# Reading an antibody's interface with NrdH-redoxin

The starting design is an antibody Fv that sits across the cysteine-bearing loop and adjoining helix of NrdH-redoxin, a small bacterial redox protein.

Target: MIKAADTQITMYGTNWCPDCIRAKVIMRRLNVAYIEIDVDQDRSGYEIVVKHNGGKRVVPTIFFPDGSVLVEPSNKALTEKLFELGLVKGS

Starting design: VH: DVKLQESGGGLVQPGGSLKLSCAASGFTIDDAYMSWVRQTPEKRLEWVAYITAGTDKKYYPDTVKGRFTISRDNAKNTLYLQMNSLKEDTAMYYCARPGTSKDKGYGMDVWGAGTTVTVSS VL: DIQMTQSPSSLSASLGGKVTITCKASQDIYNILAWYQHKPGKGPRLLIHYASSRPPGIPSRFSGSGSGRDYSFSISNLEPEDIATYYCLQTSNYLTFGGGTKLEIK

This is the structural model for those sequences.
Amino acid sequence: MIKAADTQITMYGTNWCPDCIRAKVIMRRLNVAYIEIDVDQDRSGYEIVVKHNGGKRVVPTIFFPDGSVLVEPSNKALTEKLFELGLVKGS
Amino acid sequence: DVKLQESGGGLVQPGGSLKLSCAASGFTIDDAYMSWVRQTPEKRLEWVAYITAGTDKKYYPDTVKGRFTISRDNAKNTLYLQMNSLKEDTAMYYCARPGTSKDKGYGMDVWGAGTTVTVSS
Amino acid sequence: DIQMTQSPSSLSASLGGKVTITCKASQDIYNILAWYQHKPGKGPRLLIHYASSRPPGIPSRFSGSGSGRDYSFSISNLEPEDIATYYCLQTSNYLTFGGGTKLEIK
């Protein structure tokens, strides 16, 4: 039985970042739910991203339920991760 | 004042090479998503290169992949486009940046005036 | 790749009138569509982003609408300075421009 937190994706990003937009489009097209944290508005989210990325504000930084993280993923890498974790809902 | 200025265009023979520059002022190019876009003689606009802000990943359409390379020099605050094996590439070349705020962030809001590349024998 | 089909390719209209230009995407682009004005010798000028939002400084006579795959752009109260070529741009996945619409004032 999958716990509610086991399917939670958290994307740290901005609404103006082209790579953030592209990642969100992929997740919407694949019907994958996610929480978005705007690092320009959420100071603790900014600090998480900077700490994870060696002092750099790198977006999108996407945390997955299995504890893995993708940073600025390609479309292929993000899509493969979503399918690998069984996060893509049916057709 | 955020500005972009392209330079380095000119006349080049088929098969030749040319390197375009885009000098940025009013922002740090290191933190920016940057694109090269061209307008063909037929007045079509085409994206030709894109570089990400965080990890400098580079993307190209198939029409120029393997021939064009986008890069930047953060010390000079300048974006580059190296163009090799030139052929059907005559166009006005623009560098562009997306908006960096909610009011402007869903489009390329800063563009240069362009530099012309003519491929002719 | 996302295809953008822009119509019409050219328009002729009277001062004070209204024109409408359309763009159709090959798939849903989630309102991530911009409209540009382009005049010779200058870089493109952003008029509308996110399908319907105007950046600061853009007159209200420029408007956009649409969703999904189908988008429209209108200019009301046409002025002589509106003579230009207009383009849509999707940026939901990289960049694809529409083919352009040349506007003339008769």
């Amino acid at each position: 039985m999958i716990k509610a937190a086991d399917t939670q994706i958290t994307m740290y990003g901005t609404n103006w970042c082209p790579d953030c937009i592209r990642a969100k489009v992929i997740m919407r097209r694949l019907n994958v739910a996610y929480i978005e944290i705007d690092v320009d508005q959420d100071r603790s989210g900014y600090e998480i991203v900077v700490k994870h990325n060696g002092g750099k504000r790198v977006v999108p930084t996407i945390f997955f339920p299995d504890g893995s993280v993708l940073v600025e993923p390609s479309n292929k890498a993000l899509t493969e991760k979503l399918f690998e974790l069984g996060l893509v809902k049916g057709s | 004042d955020v500005k972009l200025q392209e330079s380095g265009g000119g006349l080049v023979q088929p098969g030749g090479s040319l390197k375009l520059s885009c000098a940025a002022s009013g922002f740090t190019i290191d933190d920016a998503y940057m694109s090269w876009v061209r307008q063909t003689p037929e007045k079509r606009l085409e994206w030709v290169a894109y570089i990400t802000a965080g990890t400098d990943k580079k993307y190209y359409p198939d029409t120029v992949k393997g021939r064009f390379t986008i890069s930047r020099d953060n010390a000079k605050n300048t974006l580059y486009l190296q163009m090799n094996s030139l052929k059907e590439d005559t166009a006005m070349y623009y560098c562009a940046r997306p908006g960096t705020s909610k009011d402007k962030g869903y489009g390329m809001d800063v563009w240069g005036a362009g530099t012309t590349v003519t491929v002719s024998s | 790749d996302i295809q953008m089909t822009q119509s019409p390719s050219s328009l002729s209209a009277s001062l004070g009138g209204k024109v409408t230009i359309t763009c159709k995407a090959s798939q849903d682009i989630y309102n991530i569509l911009a409209w540009y004005q382009h005049k010779p010798g200058k870089g493109p000028r952003l008029l509308i982003h996110y399908a319907s939002s105007r950046p600061p400084g853009i007159p209200s006579r420029f408007s956009g609408s649409g969703s999904g795959r189908d988008y429209s752009f209108s200019i009301s109260n046409l002025e002589p300075e509106d003579i230009a070529t207009y383009y849509c741009l999707q940026t939901s996945n990289y960049l694809t421009f529409g083919g352009g619409t040349k506007l003339e004032i008769k």

Every structure and outcome here is a computed prediction, with no lab measurement behind it. Numbering is sequential along each chain, without an antibody numbering scheme.

Heavy-chain Tyr33 covers the target from Trp16 to Asp19, heavy-chain Tyr50 hydrogen-bonds to target Asp19, and the tip of CDR-H2 gathers around target Glu72. CDR-H3 reaches target Asn15 and Trp16, while the light chain rests on the target helix at Ile21, Arg22, Val25 and Arg28. Each mutant is built on, and compared with, the best design so far, called the parent.

## CDR-L1 and CDR-H2

Light-chain I32Y improves predicted binding. In CDR-L1, isoleucine touches target Ile21, whereas tyrosine spans both Ile21 and Val25, a helical turn apart. The broader ring probably covers this hydrophobic patch better. Elsewhere, heavy-chain Tyr50 gains a hydrogen bond to target Arg22, and heavy-chain Thr100 eases off target Trp16. This mutant becomes the parent.

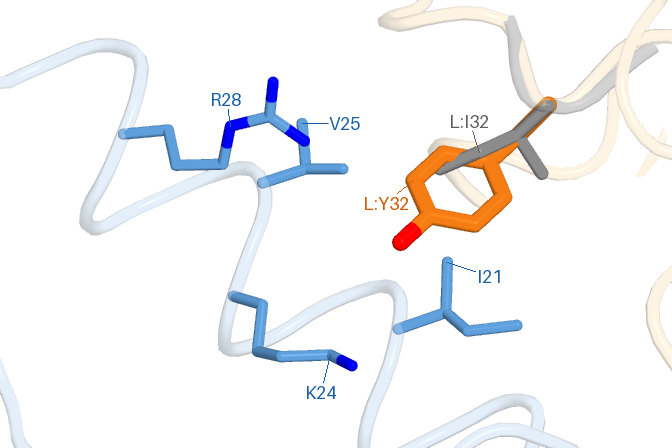
Light-chain I32Y, with the old side chain in gray, the new one in orange, and target Ile21, Lys24, Val25 and Arg28 in blue. Each close-up shows one of several predicted models, with close polar atoms joined by dashes; some don't hold up in repeat predictions, and the text doesn't count them.

With heavy-chain T52R/G105L, modelled affinity slips. Arginine replaces threonine's hydrogen bond to target Glu72 with salt bridges to Asp19 and Glu72, but neighboring heavy-chain Thr55 loses its side-chain hold on Glu72. The leucine in CDR-H3 only grazes target Trp16, as glycine does. The bulky arginine may disrupt more than its charge repays, and the parent stays.

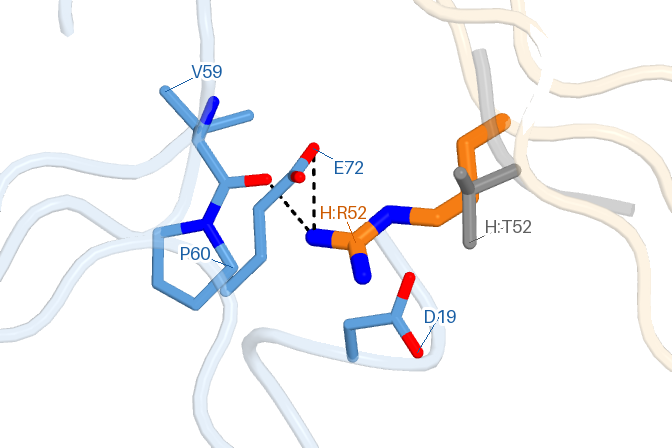
Heavy-chain T52R beside target Asp19, Val59, Pro60 and Glu72.

## CDR-H3, CDR-L3 and their neighbors

Heavy-chain T100N/K102Y with light-chain N93D/Y94F raises predicted engagement above the parent's. Heavy-chain Tyr102 lies against target Asp40 as well as the Gln41 that lysine reaches, and heavy-chain Gly105 gains a backbone-to-backbone hydrogen bond with target Asn15. The other changed positions keep their target partners: heavy-chain Asn100 brushes Trp16, and light-chain Asp93 and Phe94 sit against Arg22. All four changes carry forward, though this comparison cannot divide the credit.

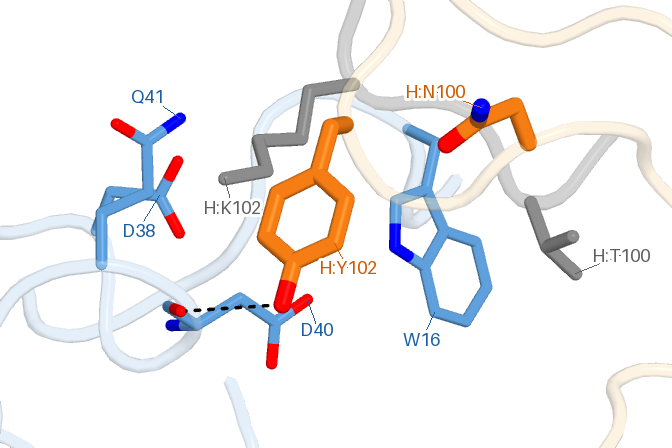
Heavy-chain T100N/K102Y near target Trp16, Asp38, Asp40 and Gln41.

For heavy-chain Y50H/P98F/G105N/Y106A, the prediction is essentially no change in binding. Heavy-chain His50 keeps the hydrogen bond to target Asp19 but gives up Pro18 and Arg22. Heavy-chain Ala106 also leaves Pro18, and Asn105 loses glycine's backbone bond to target Asn15. In possible compensation, heavy-chain Phe98 meets target Pro18 and CDR-L1 reaches target Arg29. The parent is retained.

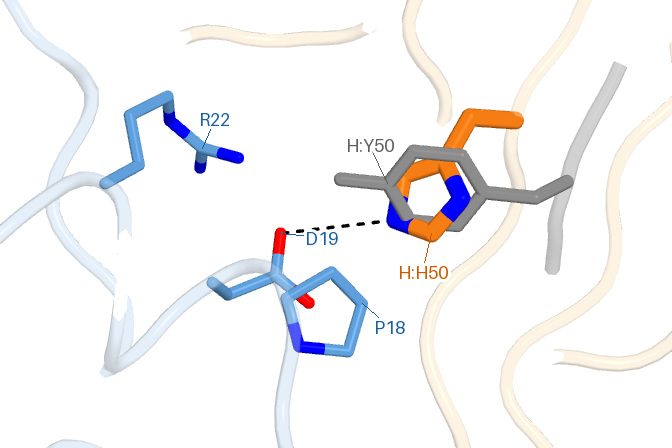
Heavy-chain Y50H with target Pro18, Asp19 and Arg22.

Under light-chain D93Q, computed affinity moves downward. Both side chains lie against target Arg22 and hydrogen-bond to Asn75, so the contacts do not explain the loss. A short, negatively charged residue may simply be a better neighbor for the arginine. The aspartate stays.

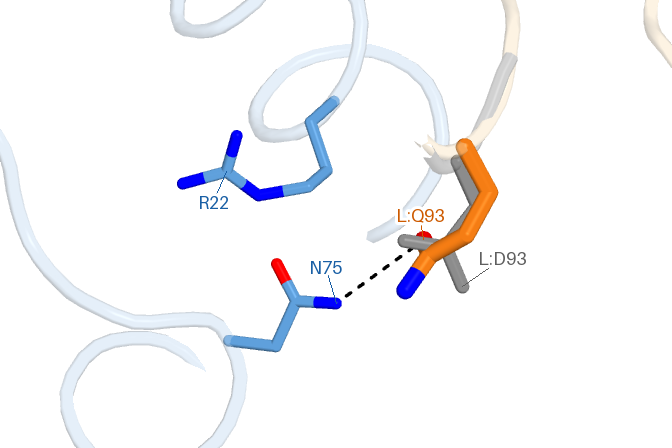
Light-chain D93Q with target Arg22 and Asn75.

## Across both chains

Heavy-chain G54D/Y59L with light-chain S92R/D93Q severely impairs predicted binding. In the parent, the two heavy-chain positions only skim the target, while light-chain Ser92 touches target Val25. The mutant cannot be placed reliably, so its contacts are unknown. It repeats the unfavorable D93Q and adds an arginine near an already arginine-rich target helix, either of which could contribute. It is dropped.

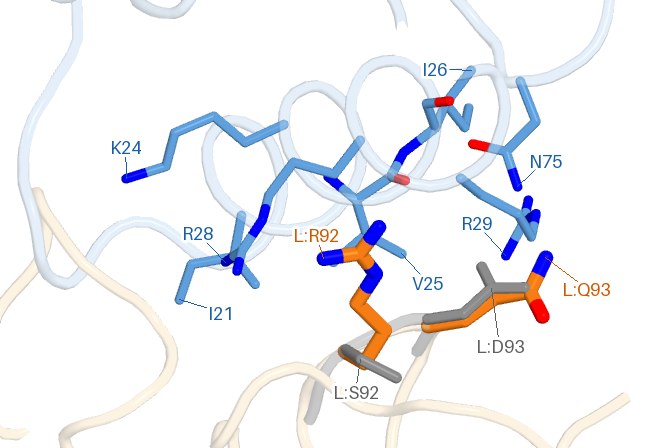
Light-chain S92R/D93Q laid onto the parent's pose, near target Ile21, Val25, Arg28, Arg29 and Asn75.

Where heavy-chain D103Y/G105D/Y106Q joins light-chain Y32D, expected affinity falls steeply, and no dependable pose emerges. The changes affect the parent's hold on target Asn15 and Pro18 through CDR-H3, and on Ile21 and Val25 through light-chain Tyr32. Aspartate seems a poor partner for that hydrophobic pair, although its effect is not isolated. None of these changes is kept.

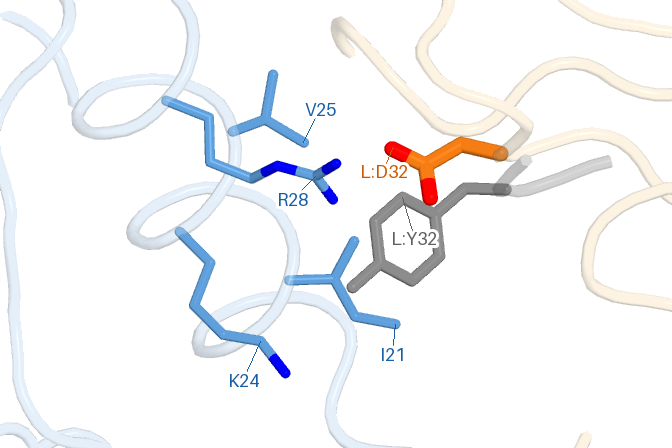
Light-chain Y32D laid onto the parent's pose, with target Ile21, Lys24, Val25 and Arg28.

Heavy-chain Y50K/S101A/Y102E with light-chain F94R leaves modelled engagement far below the parent's. The antibody docks differently: heavy-chain Lys50 and light-chain Arg94 meet target Trp16, and heavy-chain Glu102 lands at target Asn75. In the parent, heavy-chain Tyr50 and light-chain Phe94 both contact target Arg22, so positive charges there may repel it. The parent stands.

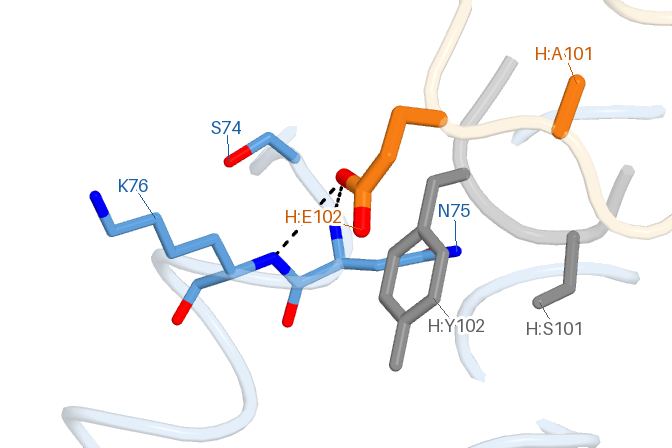
Heavy-chain S101A/Y102E near target Ser74, Asn75 and Lys76, with the parent laid onto the new pose.

For heavy-chain T52S/Y102P/Y106K with light-chain D93E, the prediction is a large decrease in binding. None of the new residues holds a stable contact. Heavy-chain position 102 loses target Asp40 and Gln41, position 106 loses Pro18, and light-chain position 93 loses Arg22 and Asn75. The backbone bond from heavy-chain Gly105 to target Asn15 also goes, perhaps because proline reshapes CDR-H3. The mutant is set aside.

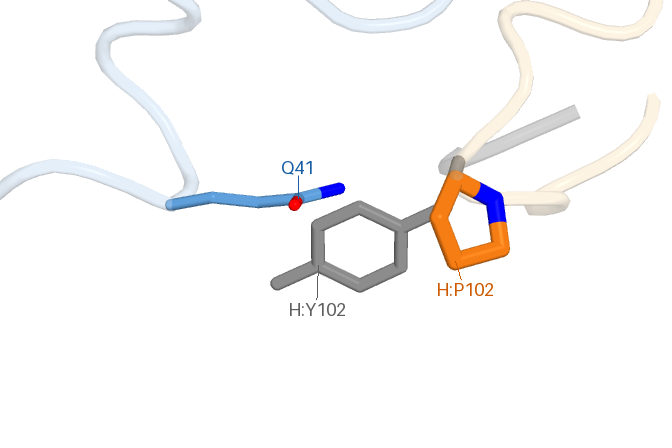
Heavy-chain Y102P near target Gln41, with the parent laid onto the new pose.

## Around target Glu72 and the helix

Under heavy-chain T52S with light-chain Y30F, predicted affinity moves upward. Heavy-chain Ser52 hydrogen-bonds to target Glu72, which threonine only brushes in the parent, and heavy-chain Thr55 adds a backbone bond to it. Light-chain Phe30 keeps target Val25 and Arg28 and extends to Arg29, joined there by light-chain Gln27. The slightly smaller side chains may let both loops settle closer. The two changes enter the parent together.

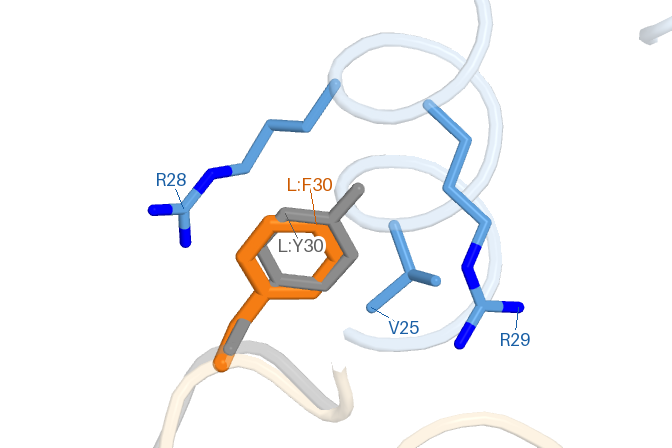
Light-chain Y30F against target Val25, Arg28 and Arg29.

Heavy-chain G54Y with light-chain S92A leaves computed binding about the same. The tyrosine hydrogen-bonds to target Arg57 and leans on Val58 and Glu72, but glycine's bond to Lys56 disappears, as does some packing by heavy-chain Tyr50 and Lys57. Alanine touches target Val25 just as serine does. Gains and losses appear to cancel, and the parent stays.

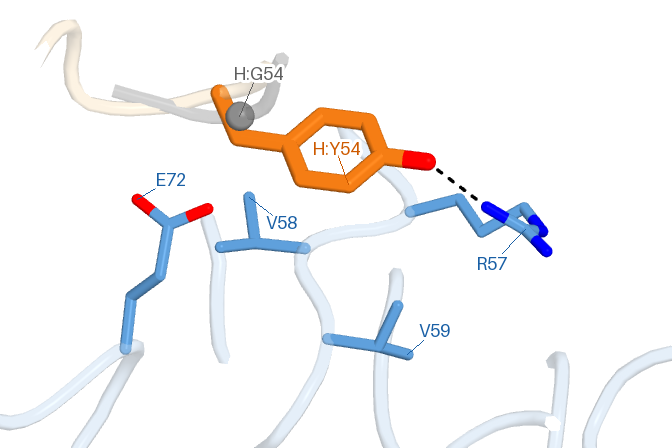
Heavy-chain G54Y with target Arg57, Val58, Val59 and Glu72.

## The heavy chain around target Trp16 and Lys56

With heavy-chain Y59F/Y102R/Y106K and light-chain S92Y, modelled affinity drops sharply, and the pose becomes uncertain. Heavy-chain Tyr59 and Tyr102 are peripheral in this parent, but Tyr106 covers target Trp16, Pro18 and Ile21. Lysine may suit that nonpolar surface poorly, and tyrosine at light-chain 92 may crowd target Val25. The set is discarded.

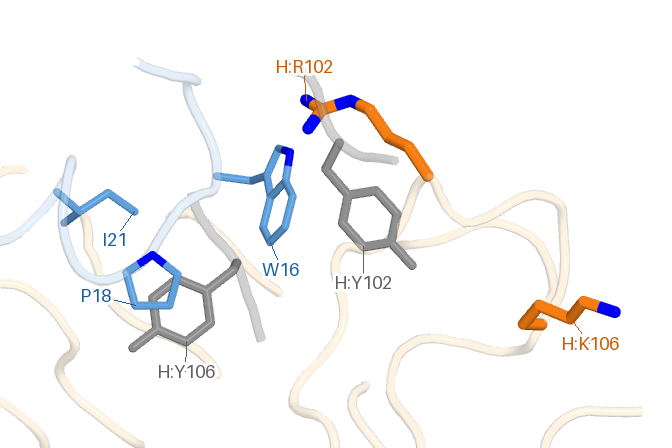
Heavy-chain Y102R/Y106K laid onto the parent's pose, with target Trp16, Pro18 and Ile21.

Heavy-chain Y33F/Y50I/G54F/T55S greatly reduces predicted engagement. Heavy-chain Phe33 still covers target Trp16 to Pro18, but the pose shifts. Heavy-chain Ile50 cannot make tyrosine's hydrogen bond to target Asp19, and heavy-chain positions 52, 54 and 55 lose theirs to target Glu72. New salt bridges from heavy-chain Lys57 to both acids apparently fail to make up the difference. The parent remains.

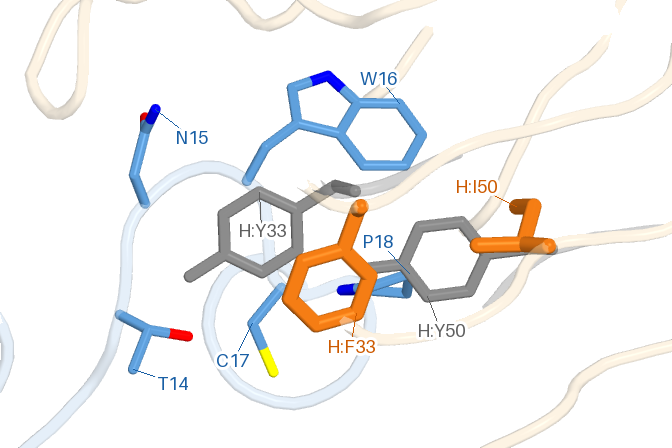
Heavy-chain Y33F/Y50I near target Trp16, Cys17 and Pro18, with the parent laid onto the new pose.

For heavy-chain G54Y alone, the prediction is little change in binding. Glycine's backbone hydrogen bonds to target Lys56 and Glu72 give way to ring contacts with Arg57 and Val58. There seems to be room for bulk here but no net reward, so glycine is kept.

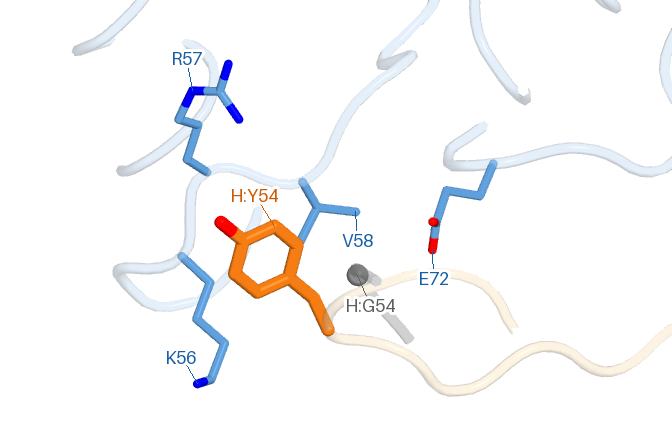
Heavy-chain G54Y with target Lys56, Arg57, Val58 and Glu72.

## The light chain along the target helix

Under heavy-chain S52T/K104Q with light-chain Y32F/F94N, expected affinity moves far downward. Light-chain Phe32 retains target Ile21 and Val25 and adds Arg28, but light-chain Asn94 largely loses the ring's contact with target Arg22. Heavy-chain Thr52 gives up the hydrogen bond to target Glu72, and backbone bonds from heavy-chain Thr55 and Gly105 vanish too. These scattered losses probably add up, and the mutant is dropped.

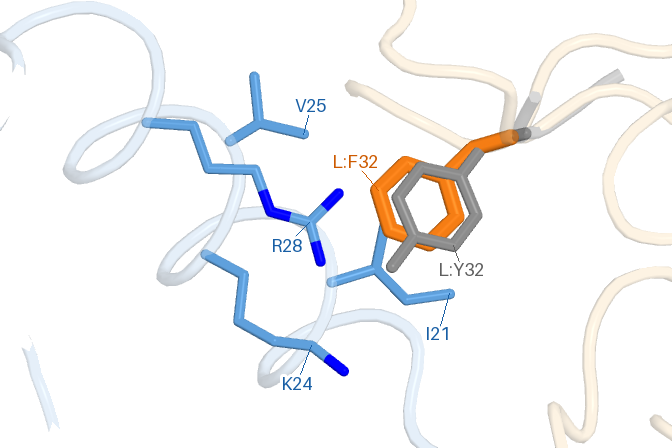
Light-chain Y32F beside target Ile21, Lys24, Val25 and Arg28.

Light-chain I29L/F30R strongly impairs predicted binding, leaving no trustworthy pose. The parent's light-chain Ile29 hardly meets the target, while Phe30 lies across target Val25, Arg28 and Arg29. An arginine there would face two like charges, a plausible cause, though leucine could also alter the loop. Neither change is kept.

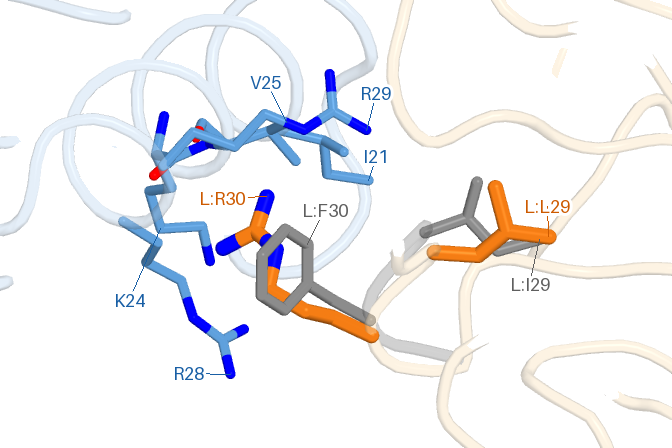
Light-chain I29L/F30R laid onto the parent's pose, near target Val25, Arg28 and Arg29.

Where heavy-chain Y50F/T55A joins light-chain S92N/F94N, computed affinity plunges, and the complex cannot be modelled with confidence. The heavy-chain changes remove hydroxyls that bond to target Asp19 and Glu72 in the parent. The light-chain changes put amides at the contacts with target Val25 and Arg22. Both halves of the interface may suffer at once, and the parent stands.

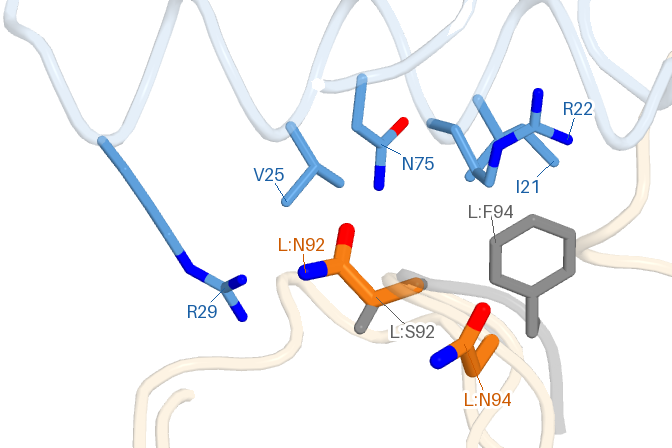
Light-chain S92N/F94N laid onto the parent's pose, near target Ile21, Arg22, Val25, Arg29 and Asn75.

Light-chain L95Y gives predicted engagement comparable to the parent's. Leucine has no consistent target contact, and tyrosine only grazes target Pro18. CDR-H3 reshuffles in an apparently even trade, with heavy-chain Tyr106 exchanging target Pro18 for Asn15 and heavy-chain Gly105 losing its backbone bond. Leucine stays.

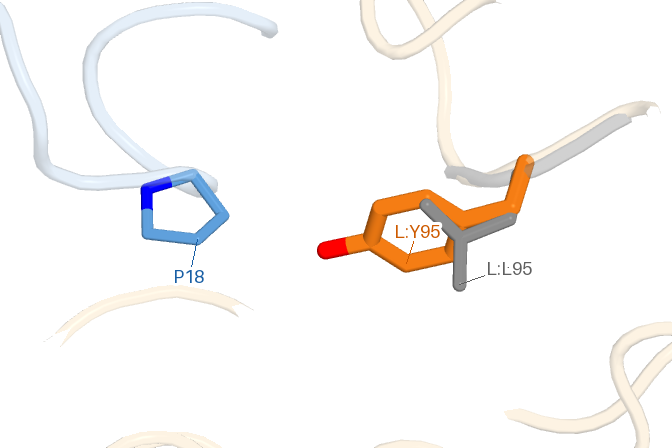
Light-chain L95Y near target Pro18.

## The whole interface

The best design carries heavy-chain T52S/T100N/K102Y and light-chain Y30F/I32Y/N93D/Y94F. Its predicted binding is far better than the starting design's, and its interface is modelled with confidence.

Final design: VH: DVKLQESGGGLVQPGGSLKLSCAASGFTIDDAYMSWVRQTPEKRLEWVAYISAGTDKKYYPDTVKGRFTISRDNAKNTLYLQMNSLKEDTAMYYCARPGNSYDKGYGMDVWGAGTTVTVSS VL: DIQMTQSPSSLSASLGGKVTITCKASQDIFNYLAWYQHKPGKGPRLLIHYASSRPPGIPSRFSGSGSGRDYSFSISNLEPEDIATYYCLQTSDFLTFGGGTKLEIK

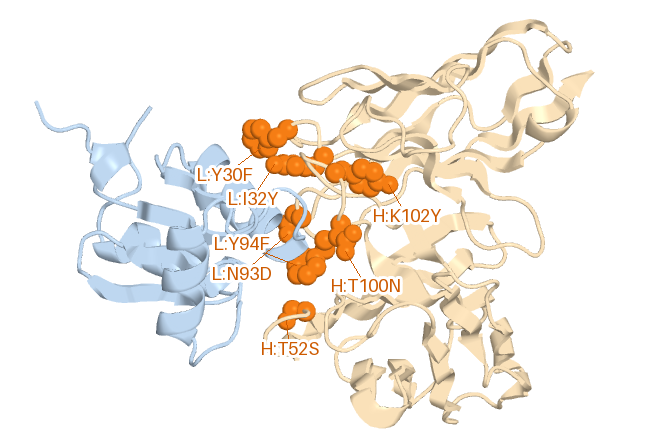
The final complex, with the target in pale blue, the binder in pale orange, and side chains that differ from the start as orange spheres.

On the light chain, the predictions favor aromatic rings along the target helix: Phe30 over target Val25, Arg28 and Arg29, Tyr32 over target Ile21 and Val25, and Phe94 against target Arg22. Single changes support tyrosine over isoleucine at light-chain 32 and aspartate over glutamine at 93. The other preferences, including a small residue at light-chain 92, are inferred from combined changes.

On the heavy chain, they favor aromatic cover for target Trp16 and Pro18, supplied here by Tyr33 and Tyr106, although alanine at 106 is tolerated in a mutant that also has Phe98. They also favor a side chain at heavy-chain 50 that hydrogen-bonds to target Asp19, and small hydroxyl residues at heavy-chain 52 and 55 around target Glu72.

Extra bulk at heavy-chain 54 or light-chain 95 brings no predicted gain. The combined changes argue against adding positive charge opposite the target's arginine-rich helix, putting charged residues on its hydrophobic patches, or stripping the hydrogen bonds to its Asp19 and Glu72.